The starting design is a nanobody, modelled against a DUF7352 domain-containing protein from Lachnospiraceae. It sits with CDR2 on a hydrophobic patch, CDR3 along a strand, and part of its framework against a neighbouring loop. Every structure and change in binding here is a computational prediction, with no measurement to confirm it.

Target sequence: MLIYKEQLPEDTMDVRLLELPFSTVEAARKAVLKIDMQYGTPCMWYQADAEEQCLISGKKNSFLVMAIGTGHDWGHVLSRDGYIGTALLYDGALVLHYFLLEKPNTEKTETEKQETKQ

Starting binder sequence: QVQLVESGGGLVQAGGSLRLSCAASGSISDDYSLGWYRQAPGKQREVVATSVILGIEGYADSVKGRFTISRDNDKNTVDLQMNNLKPEDTADYYCRAQELSPNDNNKRYWGQGTQVTVSS

Folding the sequences together gives this model.
């Protein structure tokens, strides 16, 4: 079992794509140990188990981490279930709340499955 | 490298509407987070709206319900519809594109800006 680190977005309404060794966003969220500042950089630490299937296969999946500051609204796409932590930047002058989301699938094959072919 | 060009700024009366458009010189796909920012004289640049990918948008509280961001990946554009404009919306408006990549460089591209003036 190992602890890994990823850098996080540093401004409100910024986003970063993460490739993480989890099959679902729920597993990735549960694996987060801490959000904190390291030498002026917001970071996410997470734990990956050798028994996690994606880690065993070496496969990674894409997730979005999004930063939201006070007074900004992402509507219903941000839920409490996606919250993974908060960092205080510049001695608290900027407070960012982080949400981990699945990257929406934009492949056209999913739209074909939904409707009849014709 | 992506180049961005904003258009649609100008002078408008309070309560009016403007539509800003940002055209990209290259293909903008769902691999870019797009946004509109503004800077009033003597103030720091602030985020107005973001479109991370189609269907995930965010707004500053000061423009919520009045402004709408939309992107068109086929046309390589991101637009900002601004309704019910107020004098405090007066600013230079900038388009930004941020590459969504797992690499460390976190590339960001800015346009030159378009000025919006809202008069009483």
């Amino acid at each position: 079992m190992l602890i890994y680190k990823e850098q996080l977005p540093e401004d409100t309404m910024d986003v970063r794509l993460l490739e993480l060794p989890f099959s679902t966003v729920e597993a990735a969220r549960k694996a987060v140990l801490k959000i904190d500042m390291q030498y002026g950089t917001p970071c996410m630490w997470y734990q990956a188990d050798a028994e996690e299937q994606c880690l065993i296969s070496g496969k990674k999946n894409s997730f979005l981490v999004m930063a939201i500051g006070t007074g900004h609204d992402w509507g219903h796409v941000l839920s409490r279930d996606g919250y993974i932590g908060t960092a205080l930047l510049y001695d608290g002058a900027l407070v960012l709340h982080y949400f981990l989301l699945e990257k929406p699938n934009t492949e056209k094959t999913e739209t074909e499955k939904q409707e009849t072919k014709q | 490298q992506v180049q961005l060009v904003e258009s649609g700024g100008g002078l408008v009366q309070a309560g009016g509407s403007l539509r800003l458009s940002c055209a990209a010189s290259g293909s903008i796909s769902d691999d870019y987070s797009l946004g509109w920012y503004r800077q009033a004289p003597g103030k720091q640049r602030e985020v107005v709206a973001t479109s991370v990918i189609l269907g995930i948008e965010g707004y500053a509280d000061s423009v919520k319900g009045r402004f709408t961001i939309s992107r068109d990946n086929d046309k390589n554009t991101v637009d900002l519809q601004m309704n019910n404009l107020k004098p405090e919306d007066t600013a230079d408006y900038y388009c930004r594109a941020q590459e969504l990549s797992p690499n460390d460089n976190n590339k960001r591209y800015w346009g030159q800006g378009t000025q919006v003036t809202v008069s009483s």

Numbering runs sequentially along each chain, without an antibody scheme. In the binder's CDR2, Val52 and Ile56 between them cover target Val15, Met66, Trp74 and Val77, while Ile53 meets target Pro104. In CDR3, Arg96 and Arg108 form salt bridges with target Asp14, Asp104 pairs with target Arg16, and Leu100 and Pro102 rest on target Val15 and Glu19. Binder Tyr59, Asp61 and Lys64 hold the target loop from Gly71 to Asp73. Each round mutates the running best, initially this design, and is compared with it.

Round 1 is Val52Lys + Arg96Tyr. The predicted grip on the target loosens sharply. No reliable pose emerges, so we can only reason from the old contacts. Lysine brings a charge to where valine met target Val15, Met66 and Trp74, and tyrosine cannot replace the salt bridge to target Asp14. Either could be costly.

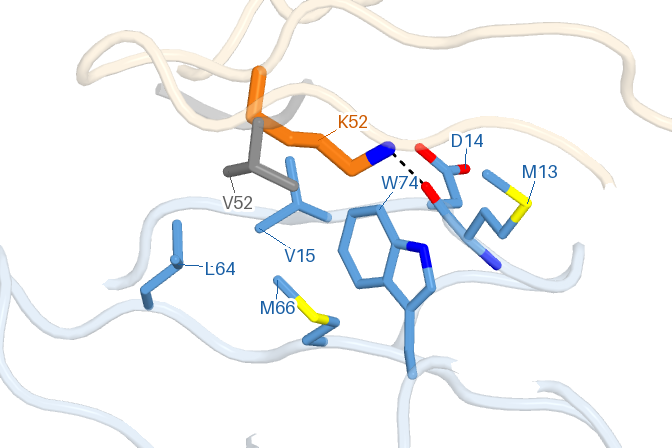
Val52Lys near target Val15, Met66 and Trp74, with the old side chain gray, the new one orange and target residues blue, as in all the close-ups. In every panel, a dashed line is a polar contact in that particular model; the discussion ignores those that don't recur across predictions.

Round 2 brings Asp31Arg + Gly58His + Arg96Ser, which makes the binder bind far worse in the model. Again the pose is uncertain. Binder Asp31 only grazed target Lys103, but arginine would put like charges near each other. Histidine adds bulk beside target Met13, Asp73 and Trp74, and the Arg96 salt bridge is removed once more.

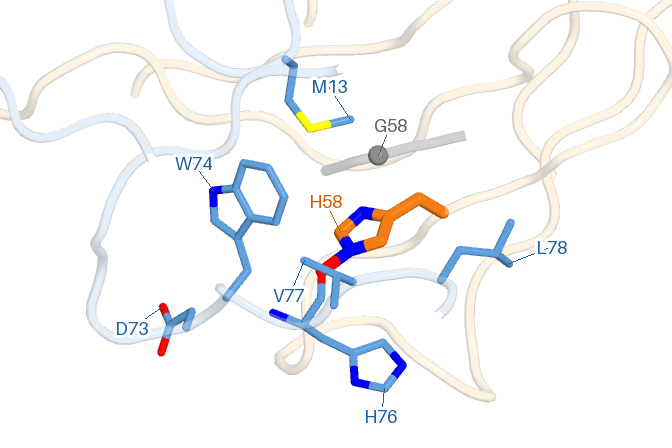
Gly58His beside target Met13, Asp73 and Trp74.

Introducing Val52Ile + Asp104Thr in round 3 keeps predicted affinity about the same. Isoleucine covers the same target residues as valine, while threonine gives up the salt bridge to target Arg16 and finds no lasting partner. That bridge may be worth little, unless the two mutations offset each other. The starting design stays.

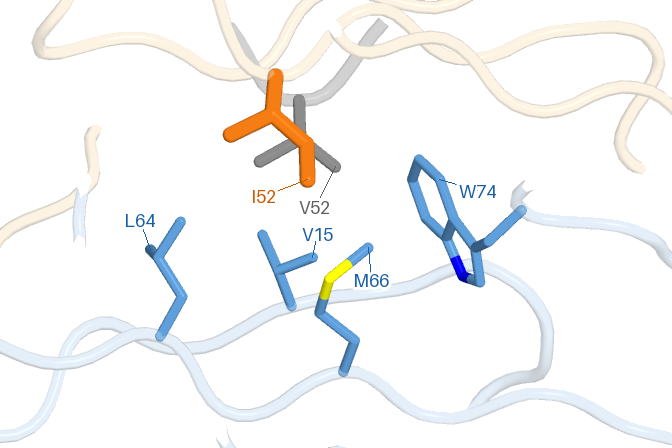
Val52Ile among target Val15, Leu64, Met66 and Trp74.

Let's talk about round 4, Ser33Thr + Pro102Phe. It is predicted to hurt binding. In CDR1, threonine loses serine's faint contact with target Val15. Phenylalanine spreads over target Leu17, Leu18 and Glu19, but binder Gln98 loses its hydrogen bond to the target Val15 backbone. Proline may have been shaping CDR3 in a way that extra surface cannot replace.

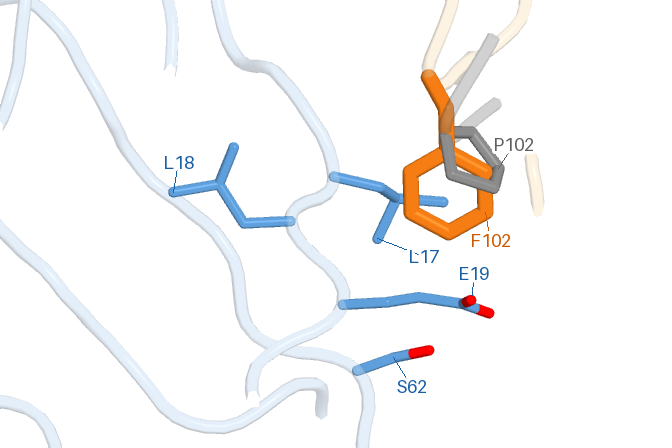
Pro102Phe next to target Leu17, Leu18 and Glu19.

With Tyr59Gly + Asp104Pro in round 5, the modelled grip tightens. Position 59 bonds to target Asp73 through its backbone, so glycine keeps that link. Proline trades the salt bridge to target Arg16 for packing on target Gln7, and may stiffen CDR3. Binder Val47 also picks up target His72, although Leu100 slips off target Val15. Both mutations enter the running best.

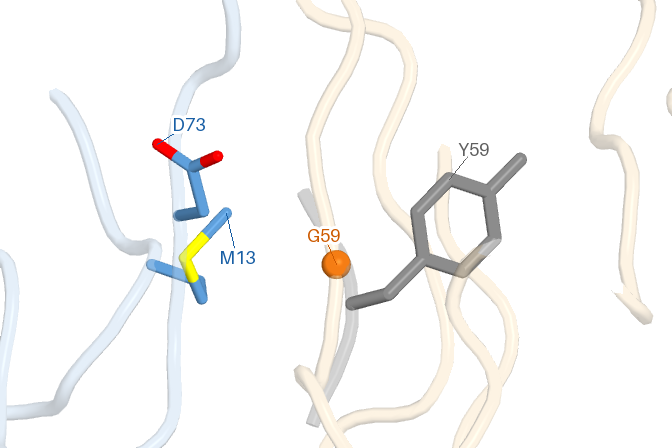
Tyr59Gly near target Met13 and Asp73.

Round 6, Ile53Tyr + Arg108Lys, yields a design expected to bind better. The tyrosine ring keeps isoleucine's contacts with target Lys103 and Pro104 and extends to Leu64 and Thr106, plausibly covering more of this surface. Lysine retains the salt bridge to target Asp14 but drops one that arginine had formed with Asp11. Binder Asp30 now meets target Thr106, and Leu100 returns to target Val15. The pair is carried forward.

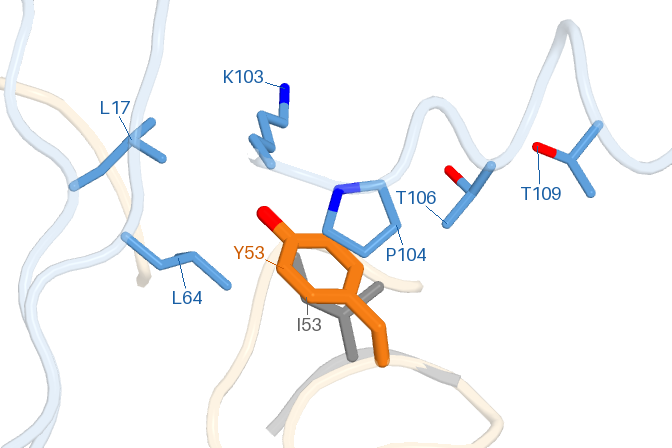
Ile53Tyr with target Leu64, Lys103, Pro104 and Thr106.

Introducing Tyr53Arg + Gly55Pro + Gly58Pro in round 7 lowers predicted affinity steeply. The binder shifts, and arginine only skims the target loop around Pro104 where tyrosine had packed. Pro55 stays marginal and Pro58 has no stable contact. Binder Thr50 and Val52 come off target Trp74, and new CDR3 hydrogen bonds do not compensate. Swapping two flexible glycines for prolines may distort CDR2.

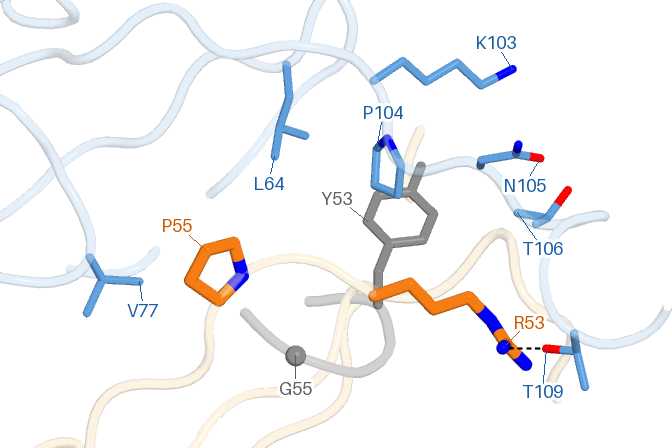
Tyr53Arg and Gly55Pro near target Leu64, Val77, Pro104 and Thr106.

Next is round 8, Gly55Ser + Gly59Ser, which hurts binding in the model. Ser55 just brushes target Pro104, and Ser59 loses the backbone hydrogen bond to target Asp73. Tyrosine made that bond too, so size alone is no explanation; a change in local backbone shape is possible.

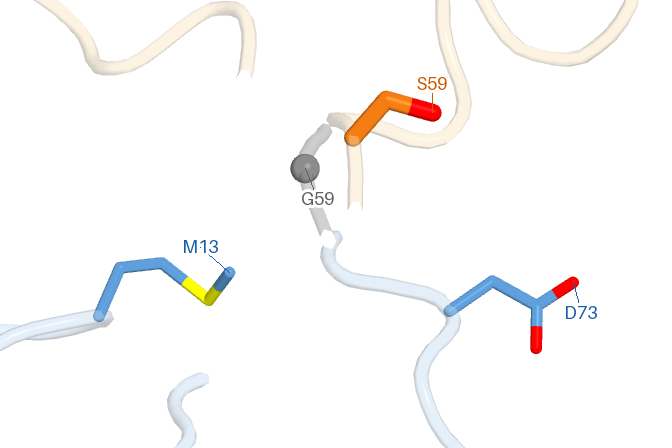
Gly59Ser near target Met13 and Asp73.

The computed grip of the round 9 variant, Asp30Leu + Gln98Tyr, tightens. Binder Gln98 had by now only a faint touch on target Asp14 and Val15, whereas tyrosine hydrogen-bonds to the Val15 backbone. Leucine gives up packing on target Thr106 and merely grazes Glu107, though losing a negative charge near that glutamate could help. Both join the running best.

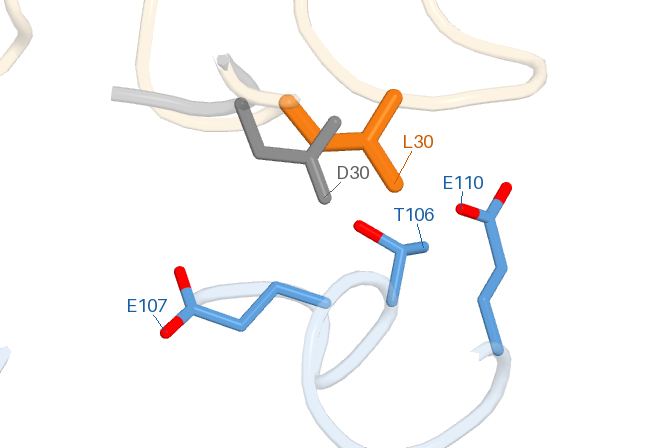
Asp30Leu near target Thr106, Glu107 and Glu110.

Round 10 combines Ile56Gln + Gly58Tyr + Gly59Met, and the binder is predicted to bind far worse. The model cannot place it with confidence. Glutamine puts a polar group where isoleucine lay on target Trp74, Val77 and Pro104. The other two mutations add large side chains beside target Asp73, which may disturb the backbone bond there.

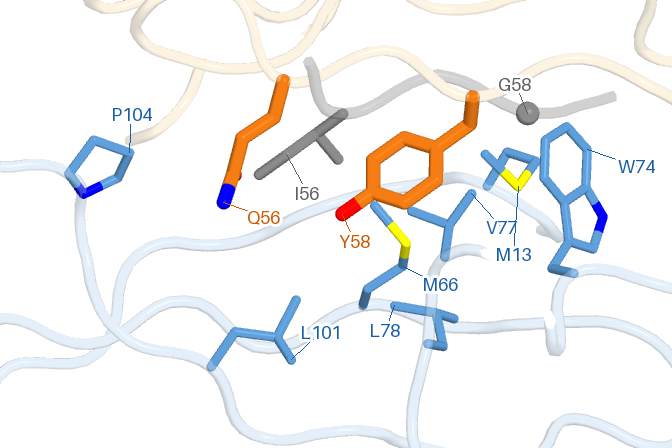
Gly58Tyr and Ile56Gln near target Met13, Met66, Trp74, Val77 and Pro104.

Introducing Leu100Ser + Ser101Lys in round 11 greatly lowers the expected affinity. Leucine covered target Val15 and Leu17; serine still touches Val15 but meets Leu17 through a backbone hydrogen bond instead. Lys101 makes as little contact as the serine it replaces, and brings positive charge near target Arg16. Binder Pro102 loses its bond to that arginine, and binder Pro104 leaves target Gln7. Reduced hydrophobic cover and charge repulsion are both plausible causes.

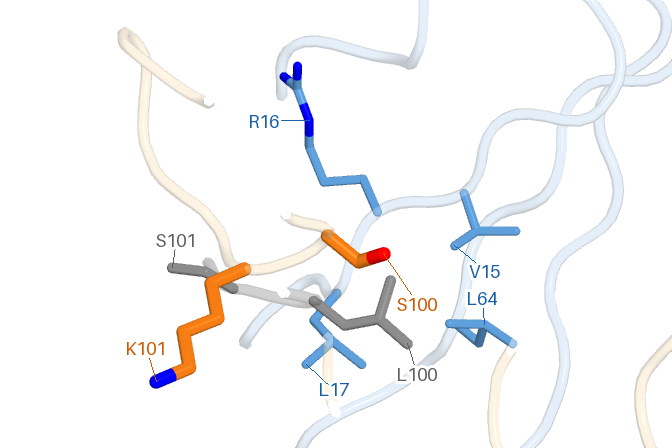
Leu100Ser and Ser101Lys along target Val15, Arg16 and Leu17.

Now for round 12, Ile56Met + Glu57Lys + Leu100Ile, which is predicted to help binding. Flexible methionine lets go of target Trp74 but reaches Leu64 and Met66, keeping Val77 and Pro104. Where glutamate made little contact, lysine hydrogen-bonds to the backbone of target Gln114. Isoleucine, which suits extended backbones, lies across target Val15, Arg16 and Leu17, and binder Ser101 gains a backbone bond to target Leu17. Any of the three could contribute, and all are kept.

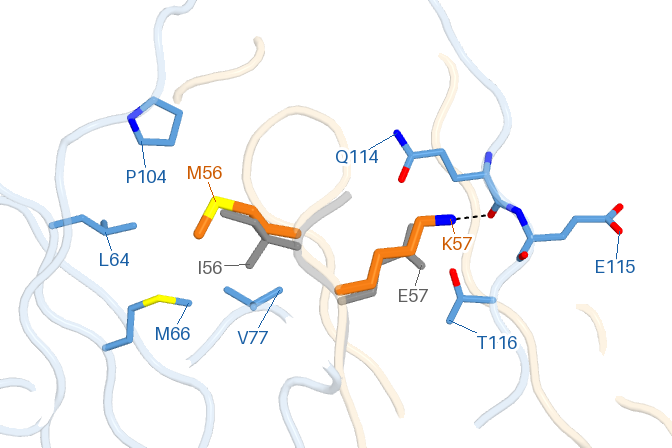
Ile56Met and Glu57Lys with target Leu64, Met66, Val77, Pro104 and Gln114.

Under Leu30Ile + Tyr98Trp in round 13, the predicted grip loosens drastically. The pose moves. Binder Leu30 had settled onto target Thr106, but isoleucine only brushes Thr109 and Glu110. Tryptophan leans on target Asp14 and loses the hydrogen bond to the Val15 backbone, perhaps because it lacks tyrosine's hydroxyl at the tip.

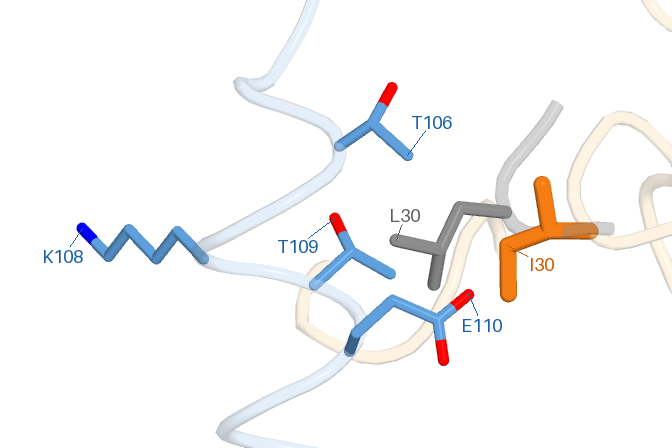
Leu30Ile near target Thr106, Thr109 and Glu110.

Round 14's Gly55Val + Pro102Thr makes the binder bind worse, by prediction. Binder Gly55 had come to form a backbone hydrogen bond with target Gln114, which valine loses. Threonine reproduces proline's contacts with target Arg16, Leu17 and Glu19. The lost bond is the visible suspect, despite some added packing elsewhere, but CDR3 may also miss proline's rigidity.

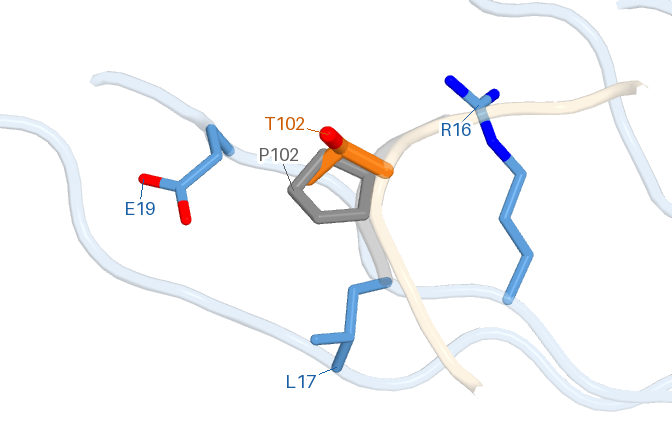
Pro102Thr beside target Arg16, Leu17 and Glu19.

Introducing Ile100Ala + Asn105Glu in round 15 cuts modelled affinity heavily. Position 105 has no lasting contact before or after. Alanine behaves like the earlier serine, touching target Val15 and bonding to the Leu17 backbone without covering the strand. Binder Tyr98 also loses its hydrogen bond, and Tyr53 leaves target Thr106. Together, the two rounds suggest that position 100 needs hydrophobic bulk.

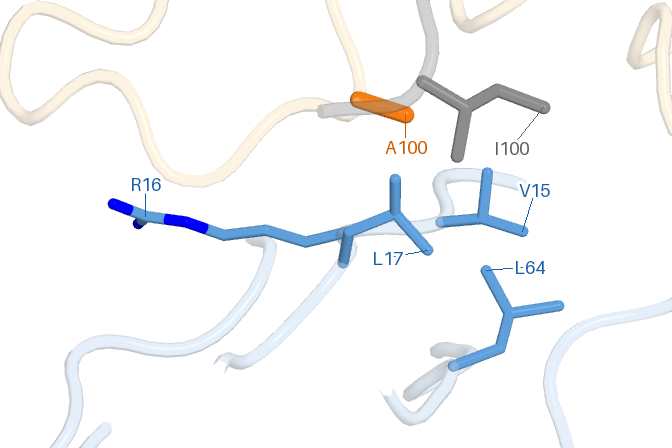
Ile100Ala over target Val15, Arg16 and Leu17.

Consider round 16, Gly58Thr + Tyr98Phe. It is expected to hurt binding badly. Threonine gains contacts with target Met13, Met66, Trp74 and Val77, but the pose shifts, pulling binder Val52 off target Trp74 and binder Met56 off target Met66. The new side chain may act as a wedge. Phenylalanine rests on target Asp14 and Val15 but has no hydroxyl to make tyrosine's hydrogen bond.

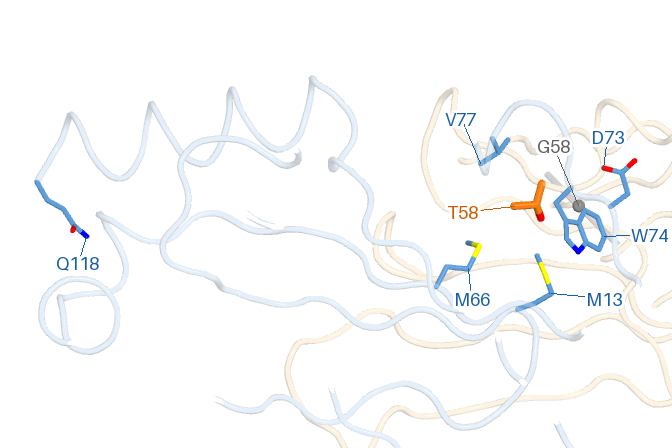
Gly58Thr among target Met13, Met66, Trp74 and Val77.

With Pro102Met + Pro104Tyr in round 17, the computed grip loosens greatly. Both new residues keep the prolines' partners, target Arg16, Leu17 and Glu19 for one and Gln7 and Arg16 for the other. Binder Met56 loses target Met66 and binder Ile100 loses target Arg16, but the contacts hardly explain so large a drop. A floppier CDR3 is one possibility.

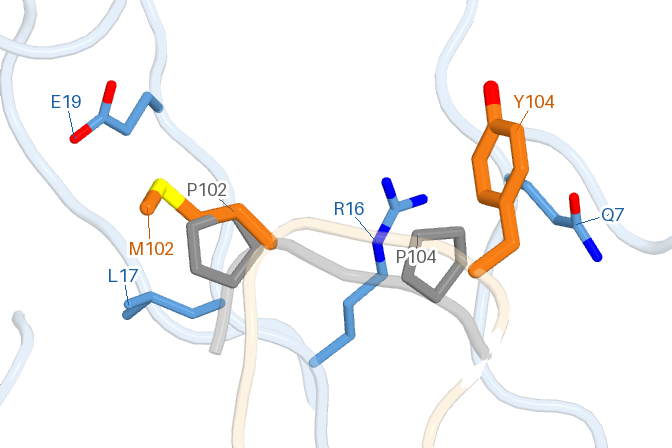
Pro102Met and Pro104Tyr near target Gln7, Arg16, Leu17 and Glu19.

The best design overall is the one from round 12, carrying Asp30Leu + Ile53Tyr + Ile56Met + Glu57Lys + Tyr59Gly + Gln98Tyr + Leu100Ile + Asp104Pro + Arg108Lys. It is predicted to bind far better than the start, with a confidently modelled interface.

Final binder sequence: QVQLVESGGGLVQAGGSLRLSCAASGSISLDYSLGWYRQAPGKQREVVATSVYLGMKGGADSVKGRFTISRDNDKNTVDLQMNNLKPEDTADYYCRAYEISPNPNNKKYWGQGTQVTVSS

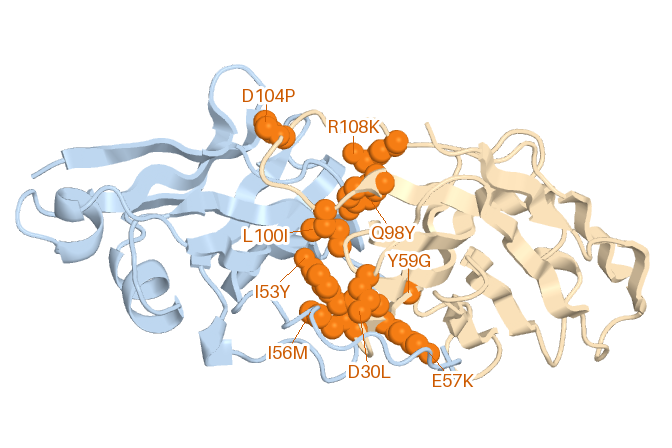
The whole final complex, with the target pale blue, the binder pale orange and the side chains that differ from the start as orange spheres.

So what does this target want? Mutations always came in groups, so each preference is an inference. On the target surface formed by Leu64, Met66, Trp74, Val77 and Pro104, the predictions favor hydrophobic and aromatic side chains from CDR2: valine or isoleucine at 52, tyrosine at 53 and methionine at 56. Beside them, binder Gly59, Asp61 and Lys64 hold the target's Gly71 to Asp73 loop. Binder Lys57 and framework residues 64 to 68 also engage the target's polar tail, though such tails are often mobile and those contacts deserve caution.

Along the target strand from Asp14 to Glu19, the predictions favor arginine at binder position 96 for the salt bridge, tyrosine at 98 for its hydrogen bond to the backbone, a bulky aliphatic residue such as isoleucine at 100, and prolines at 102 and 104.

They disfavor charged or strongly polar replacements at binder positions 52, 53 and 56, small residues at 100, and rings that lose the hydrogen bond at 98. Every variant that replaced Gly55, Gly58 or Pro102 also fared worse, even when it gained contacts, so the predictions favor leaving the residues that appear to shape the loops in place.